The starting design is an 81-residue helical minibinder for which the modelling finds no settled position on its target, a bacteriophage T5 Orf172 DNA-binding domain-containing protein from Enterobacterales.

Target sequence, possibly a single domain of the protein: MRKKKIDRGGRIYVATDGVKVKVGMSARGKCLGRFTELKKEFGFSVIESFVTERRFDYRLIEKMTHKKLESHWLHNEFFSVPFSDAVNAVIESISDLDSGNFSGSVYQNINRGRYLF

Starting binder sequence: SLKELERAAKRELKAANAFLKSPSVSKAESKDAIRTATKNAARLQELLKRFDSLGKKEIKEVKRLMNALSDLMIDAFEALN

This is the structural model for those sequences.
Amino acid sequence: MRKKKIDRGGRIYVATDGVKVKVGMSARGKCLGRFTELKKEFGFSVIESFVTERRFDYRLIEKMTHKKLESHWLHNEFFSVPFSDAVNAVIESISDLDSGNFSGSVYQNINRGRYLF
Amino acid sequence: SLKELERAAKRELKAANAFLKSPSVSKAESKDAIRTATKNAARLQELLKRFDSLGKKEIKEVKRLMNALSDLMIDAFEALN
């Protein structure tokens, strides 16, 4: 049985150091503190990032996105994909969630047509 | 803020209802879990219809329902993957 707690929601982020990407989540602020921690913990210097608005479903979106990218997994939620593809995976995960699509999927290249909706 | 909560609750309800209507629901959850989630979604919808008039106790109920629906959908995703 899940423990009772009040969850205020959180944000999904995609961050890159130019070589690899991290897809994660944070309940704190706009994730700036998390990026500082990434530098300290992993030596991961963020040069570009994408951050969603605060959402209560952020934990599920992260899991769905990680599933989409799993075949490119490196370690510790880092992935060997272009930054834009990881951002597209987050957007696709949000779209899948909104349409009730919970069947698992492997990473798909997202073209510009999907970005339009 | 209450406006942010209302918007988030509406999104959560939309996602839960889409899941409950999907062909995958019976593969992902037991009949009891589906019944409970359907009741929780219906209650959340009822509260959202009068959101501006909710008291403190009912606001806590909105948050509880959102968390329950989120946990269901996370469990469903894990079961399907």
């Amino acid at each position: 049985m899940r423990k009772k707690k009040i969850d205020r929601g959180g944000r999904i982020y995609v961050a890159t150091d130019g070589v690899k990407v991290k897809v994660g989540m944070s309940a704190r602020g706009k994730c700036l503190g998390r990026f500082t921690e990434l530098k300290k913990e992993f030596g991961f210097s963020v040069i570009e990032s994408f951050v969603t608005e605060r959402r209560f479903d952020y934990r599920l979106i992260e899991k769905m996105t990680h599933k989409k990218l799993e075949s490119h997994w490196l370690h510790n939620e880092f992935f060997s994909v272009p930054f834009s593809d990881a951002v597209n995976a987050v957007i696709e995960s949000i779209s899948d969630l909104d349409s009730g699509n919970f069947s698992g999927s492997v990473y798909q290249n997202i073209n510009r047509g999907r970005y339009l909706f | 803020s209450l406006k942010e909560l209302e918007r988030a609750a509406k999104r959560e309800l939309k996602a839960a209802n889409a899941f409950l209507k999907s062909p995958s629901v019976s593969k992902a959850e037991s009949k009891d879990a589906i019944r409970t989630a359907t009741k929780n979604a219906a209650r959340l919808q009822e509260l959202l219809k009068r959101f501006d008039s909710l008291g403190k106790k009912e606001i806590k109920e909105v948050k509880r329902l959102m968390n329950a629906l989120s946990d269901l959908m996370i469990d469903a995703f894990e079961a399907l993957n």

All structures and outcomes here are computed, and none is confirmed by experiment. Each round edits the current lead, meaning the best design so far, and is compared with it.

## Round 1: L80H

L80H replaces a leucine at the end of the binder's third helix with a more polar histidine. Leu80 has no reliable contacts, since the pose is uncertain. Put simply, the swap is predicted to make this binder stick less tightly. The variant is also poorly placed, so no contact explains the loss, and Leu80 stays.

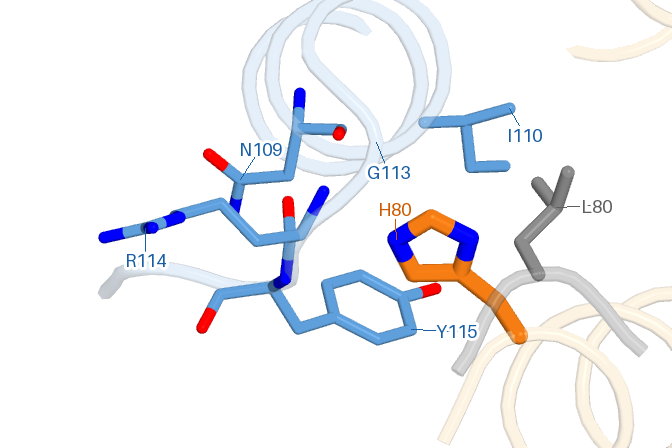
L80H near target Ile110, Arg114 and Tyr115, with the old binder laid onto the new pose, the old side chain gray, the new one orange and target residues blue. The close-ups each come from a single predicted structure, whose polar contacts are dashed; the description keeps to bonds found in a majority of the models.

## Round 2: M73I and I74D

M73I and I74D change adjacent hydrophobic residues in helix 3, neither with an assignable partner. For predicted binding, the pair is detrimental and is dropped. The pose remains unresolved. Trading a hydrophobe for a charge may be costly, but the effects of the two swaps cannot be separated.

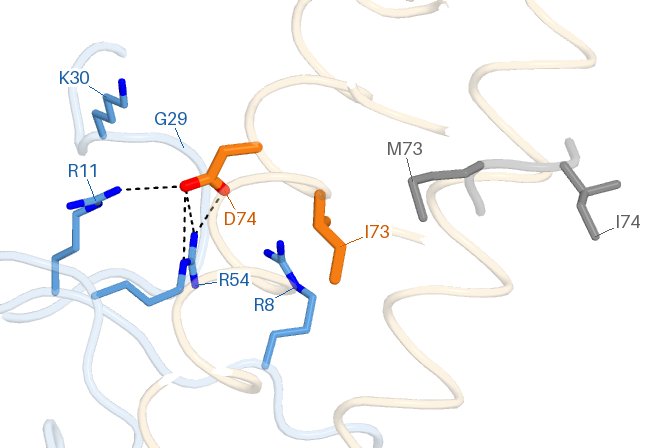
M73I and I74D near target Arg8, Arg11 and Arg54, with the old binder laid onto the new pose.

## Round 3: R7K and N81Q

Consider R7K in helix 1 and N81Q at the binder's C-terminus, conservative swaps at positions whose contacts are undefined. Together they tend to worsen modelled binding, and neither is kept. No dependable pose emerges to show why.

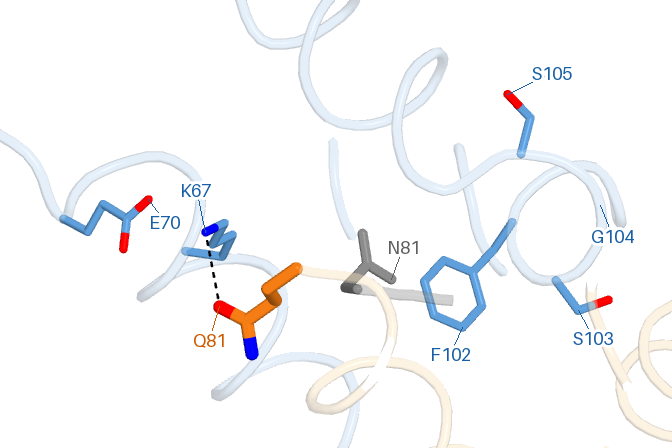
N81Q beside target Lys67, Phe102 and Gly104.

## Round 4: M73F

M73F replaces the flexible Met73 of helix 3, which has no established partner, with an aromatic residue. On this prediction, the swap would make binding weaker. The placement is too uncertain to suggest a cause, and the starting design remains the current lead.

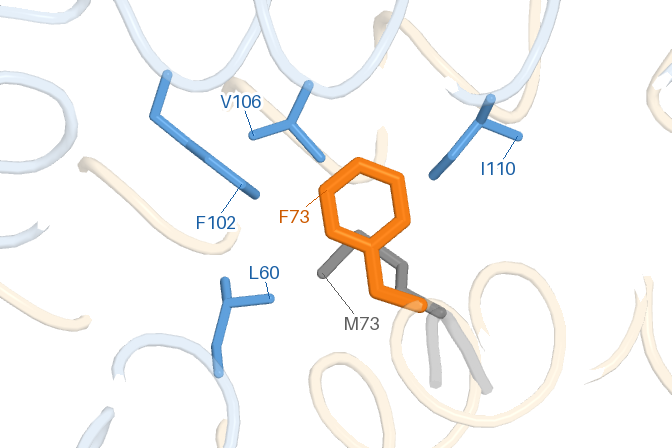
M73F near target Leu60, Phe102 and Val106, with the old binder superposed on the new pose.

## Round 5: A8V and N81D

A8V puts a branched side chain in helix 1, and N81D adds negative charge to the binder's tail. Neither original residue has trustworthy contacts. The pair is expected to make the binder stick less tightly and is set aside. With the complex still ill-defined, the reason is unclear.

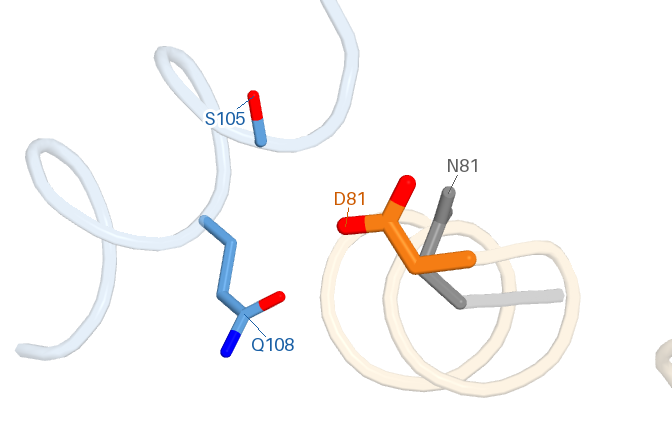
N81D near target Ser105 and Gln108, with the old binder superposed on the new pose.

## Round 6: K63Y

K63Y exchanges the binder's Lys63, a helix 3 residue with no defined contacts, for tyrosine. For predicted binding, the swap is highly beneficial, and the variant becomes the current lead.

The binder now takes a definite position, with Tyr63 resting against target Ile6, Arg8 and Phe56. The ring probably anchors it, because an aromatic face suits aliphatic, aromatic and arginine side chains alike. Lysine offers no such face and may be repelled by target Arg8.

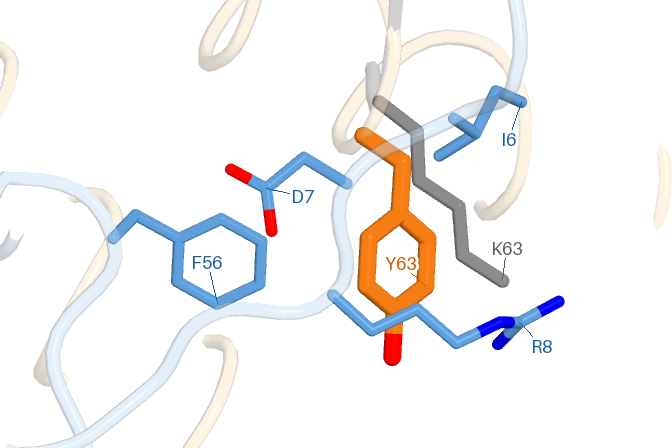
K63Y among target Ile6, Asp7, Arg8 and Phe56.

## Round 7: A15S

Consider A15S, which adds a hydroxyl to a helix 1 alanine lying against target Leu97. It tends to leave computed binding about the same. Ser15 keeps that contact and forms a hydrogen bond to target Asp98, which may only repay the cost of taking the hydroxyl out of water. The current lead is unchanged.

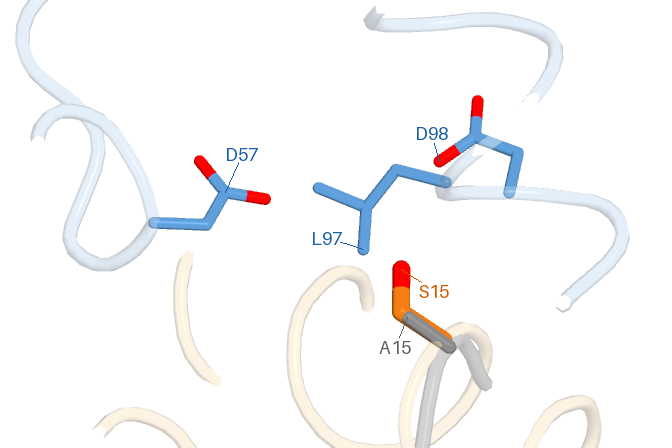
A15S beside target Asp57, Leu97 and Asp98.

## Round 8: A18E and N81E

A18E and N81E introduce glutamates where Ala18 of helix 1 touches target Ser99 and where Asn81 hydrogen-bonds to the backbone of target Phe102 and Gly104. On this prediction, the pair would weaken binding, so it is not kept.

Glu18 meets target Gly100, while Glu81 gives up the backbone bonds and lies against target Lys67. Binder Arg11 loses its salt bridge to target Glu53, and binder Ala15 and Phe77 lose contact with target Leu97 and Gly104, respectively. Such scattered losses suggest a shift in seating that either swap could cause.

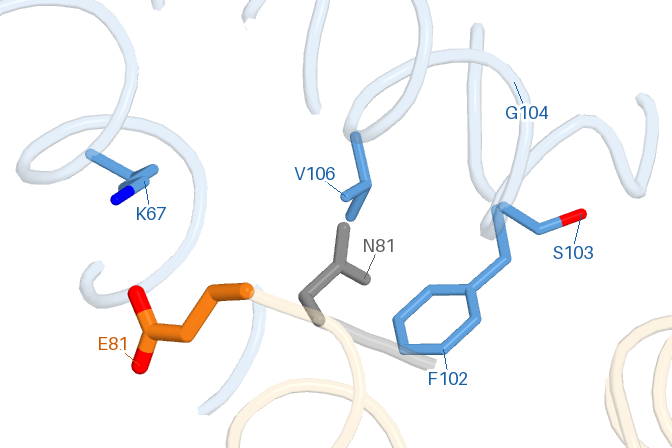
N81E beside target Lys67, Phe102 and Gly104.

## Round 9: D71Q and N81L

D71Q neutralizes a helix 3 aspartate paired with target Arg59, and N81L removes the amide bonded to the backbone of target Phe102 and Gly104. Put simply, the binder is predicted to stick far less tightly, and both swaps are discarded.

Gln71 holds target Arg59 through a hydrogen bond, and Leu81 leans on target Lys67. Binder Phe77 trades target Gly104 for Tyr107, binder Leu80 reaches target Ser103, and binder Ala76 leaves target Phe102. The new packing apparently cannot make up for the lost salt bridge and backbone bonds, though each swap's share is unknown.

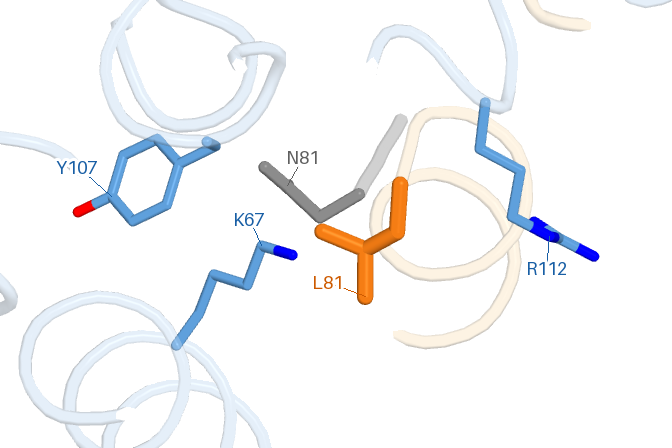
N81L near target Lys67, Tyr107 and Arg112, with the old binder laid onto the new pose.

## Round 10: S24Q

S24Q lengthens a binder loop residue that makes no lasting contact with the target. For modelled binding, the swap is essentially neutral. Gln24 touches target Phe102 and hydrogen-bonds to its backbone, but restraining a flexible side chain may cancel that gain. The current lead retains Ser24.

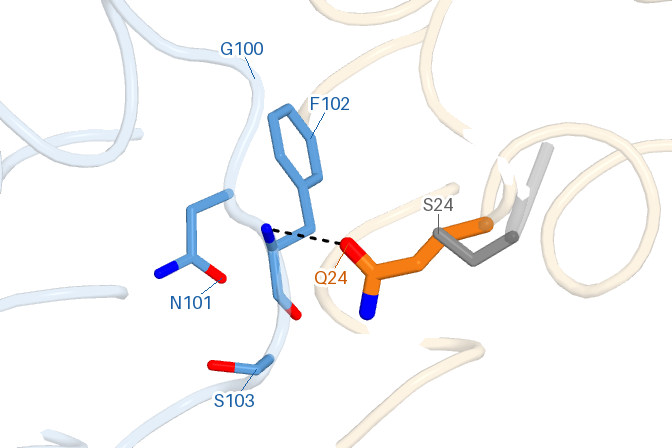
S24Q beside target Gly100, Asn101, Phe102 and Ser103.

## Round 11: Y63N

Consider Y63N, which puts a small amide in place of the helix 3 ring that contacts target Ile6, Arg8 and Phe56. It sharply worsens predicted binding, and the binder no longer finds a reliable position. Neither asparagine nor lysine supports a definite pose, which suggests that this site needs tyrosine's broad packing surface. Tyr63 stays.

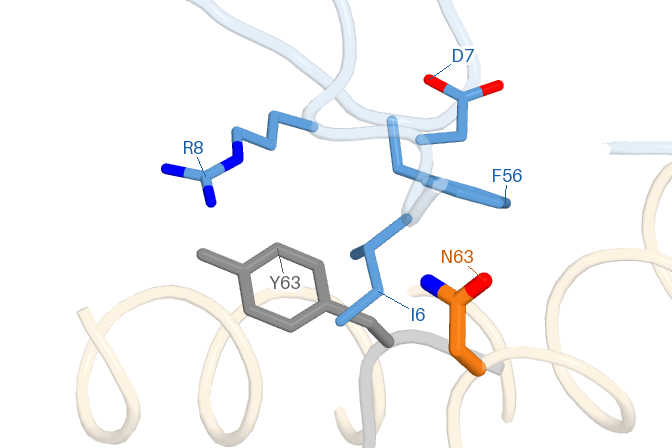
Y63N among target Ile6, Asp7, Arg8 and Phe56.

## Round 12: E78W

E78W places tryptophan in helix 3 where Glu78 forms a salt bridge with target Lys63. On this prediction, the swap would make binding weaker. Trp78 still lies against the lysine, but its bulk seems a poor substitute for a complementary charge. Glu78 is retained.

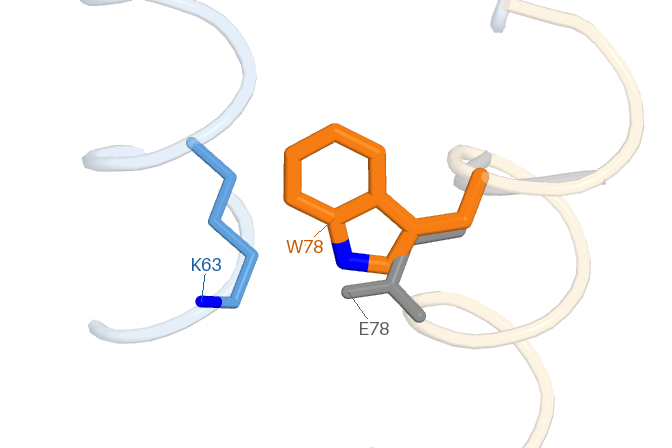
E78W beside target Lys63.

## Round 13: A15S and M66A

A15S again alters the helix 1 alanine next to target Leu97, while M66A shortens a helix 3 methionine resting on target Phe56. Together they are predicted to make the binder stick much more tightly, and both enter the current lead.

Ser15 only grazes target Asp57, Leu97 and Asp98, and Ala66 still contacts target Phe56. Elsewhere, binder Glu4 gains a salt bridge to target Arg11 and packing against target Arg54, and binder Arg11 hydrogen-bonds to the backbone of that Arg54. Since A15S alone is neutral, the gain points to M66A, at least alongside Ser15. The smaller side chain plausibly lets helix 1 settle closer to the target.

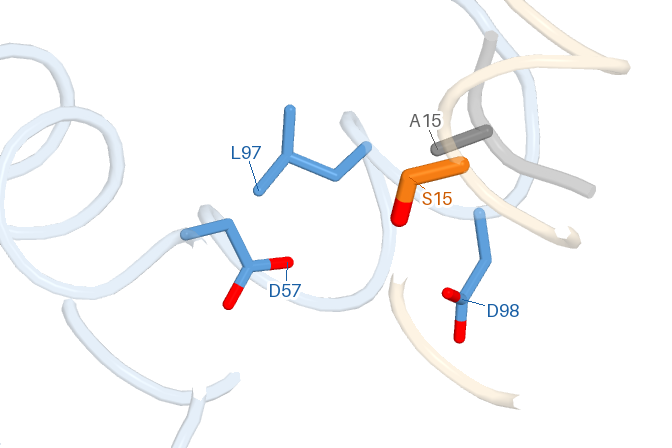
A15S near target Asp57, Leu97 and Asp98.

## Round 14: E4Q

E4Q removes the charge from Glu4 in helix 1, which forms salt bridges with target Arg11 and Arg54 and lies against the latter. For computed binding, the swap is roughly neutral and is not adopted.

Gln4 has no persistent partner, while binder Ser15 settles against target Leu97. The salt bridges may be worth little in competition with water, or the new packing may offset their loss. Either way, they seem unlikely to explain the previous round's gain.

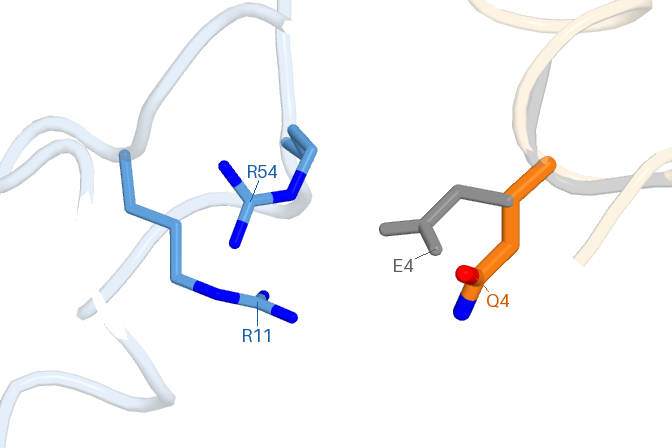
E4Q beside target Arg11 and Arg54.

## Round 15: E78R and L80P

Consider E78R and L80P in helix 3, where Glu78 pairs with target Lys63 and Leu80 just brushes target Phe102. The combination greatly worsens predicted binding and is rejected.

Neither new residue keeps hold of the target. Binder Lys14, Asp71 and Phe77 lose contacts with target Asp98, Lys4 and Phe102, respectively, although binder Asn67 gains one with target Phe56. Arginine may be repelled by target Lys63, and proline may distort the end of the helix. Either or both could be responsible.

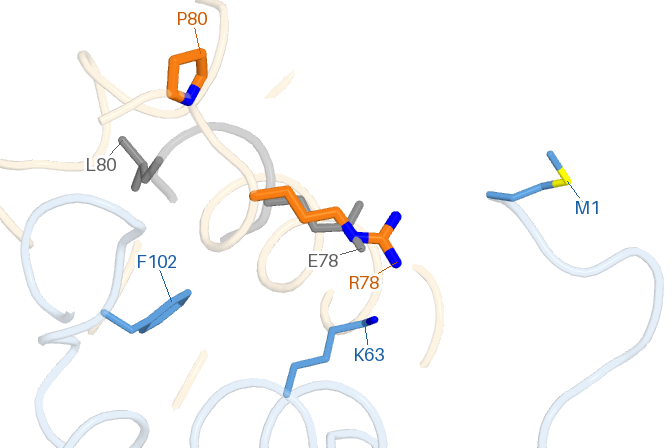
E78R and L80P with target Met1, Lys63 and Phe102.

## Round 16: A8Q and I74T

A8Q enlarges a helix 1 alanine that touches target Phe56. I74T puts a smaller, polar residue in helix 3 where Ile74 lies across target Arg59, Leu60 and Lys63. On this prediction, the pair would make binding weaker, so the current lead stands.

Gln8 keeps its contact and bonds to the backbone of target Arg54, but Thr74 reaches only target Lys63. Binder Glu4 loses its arginine partners, while binder Ser15 bonds to the backbone of target Leu97 and binder Asn67 meets target Phe56. Reduced packing at position 74 and crowding at position 8 are both plausible causes.

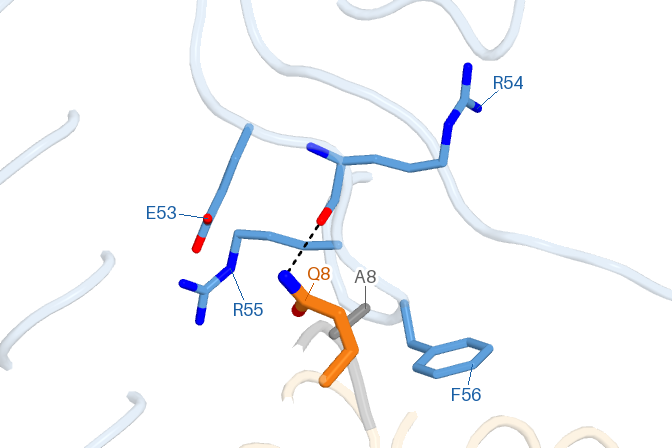
A8Q beside target Glu53, Arg54, Arg55 and Phe56.

## The resulting design

The best design overall comes from round 13 and carries A15S, K63Y and M66A. It has a confidently modelled interface and is predicted to bind far better than the start.

Its sequence: SLKELERAAKRELKSANAFLKSPSVSKAESKDAIRTATKNAARLQELLKRFDSLGKKEIKEVYRLANALSDLMIDAFEALN

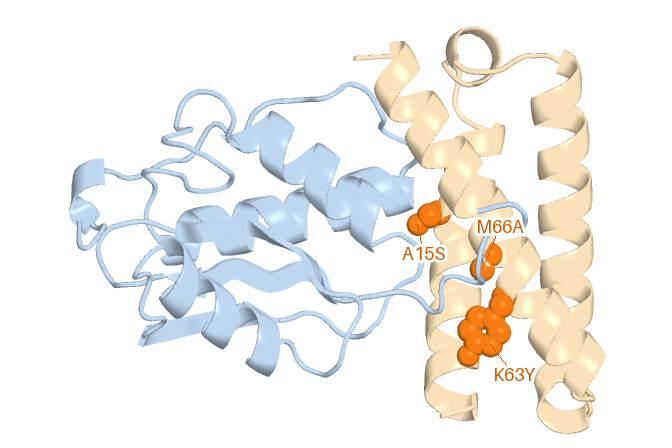
The whole final complex, with the target pale blue, the binder pale orange and the side chains changed by A15S, K63Y and M66A as orange spheres.

## What the predictions favor

The predictions favor a close fit around target Phe56. The clearest preferences are tyrosine at binder position 63, which also reaches target Ile6 and Arg8, and a small residue such as alanine at position 66. Binder Leu5, Ala8 and Glu12 pack against the same phenylalanine.

Further along helix 3, hydrophobic Ile74 and Phe77 cover the target helix around Leu60 and Lys63, while binder Phe19, Met73, Ala76 and Phe77 gather around target Phe102. Among the charge pairs, the best supported is an acidic residue at position 78 facing target Lys63. The model also pairs binder Asp71 with target Lys4, binder Arg7 and Arg11 with target Glu53, and binder Lys14 with target Asp98, and it bonds binder Asn81 to the backbone of target Phe102. Apart from Glu78, these residues are supported mainly by modelled contacts or paired swaps, so their individual weight is less certain.

The predictions argue against lysine or asparagine at binder position 63, methionine's bulk at 66 and loss of the acid at 78. More tentatively, they disfavor polar residues at 74, proline at 80 and replacement of Asn81. Extra polar contacts at positions 4, 15 and 24 make little predicted difference by themselves, so this target appears to reward well-fitted packing more than added hydrogen bonds.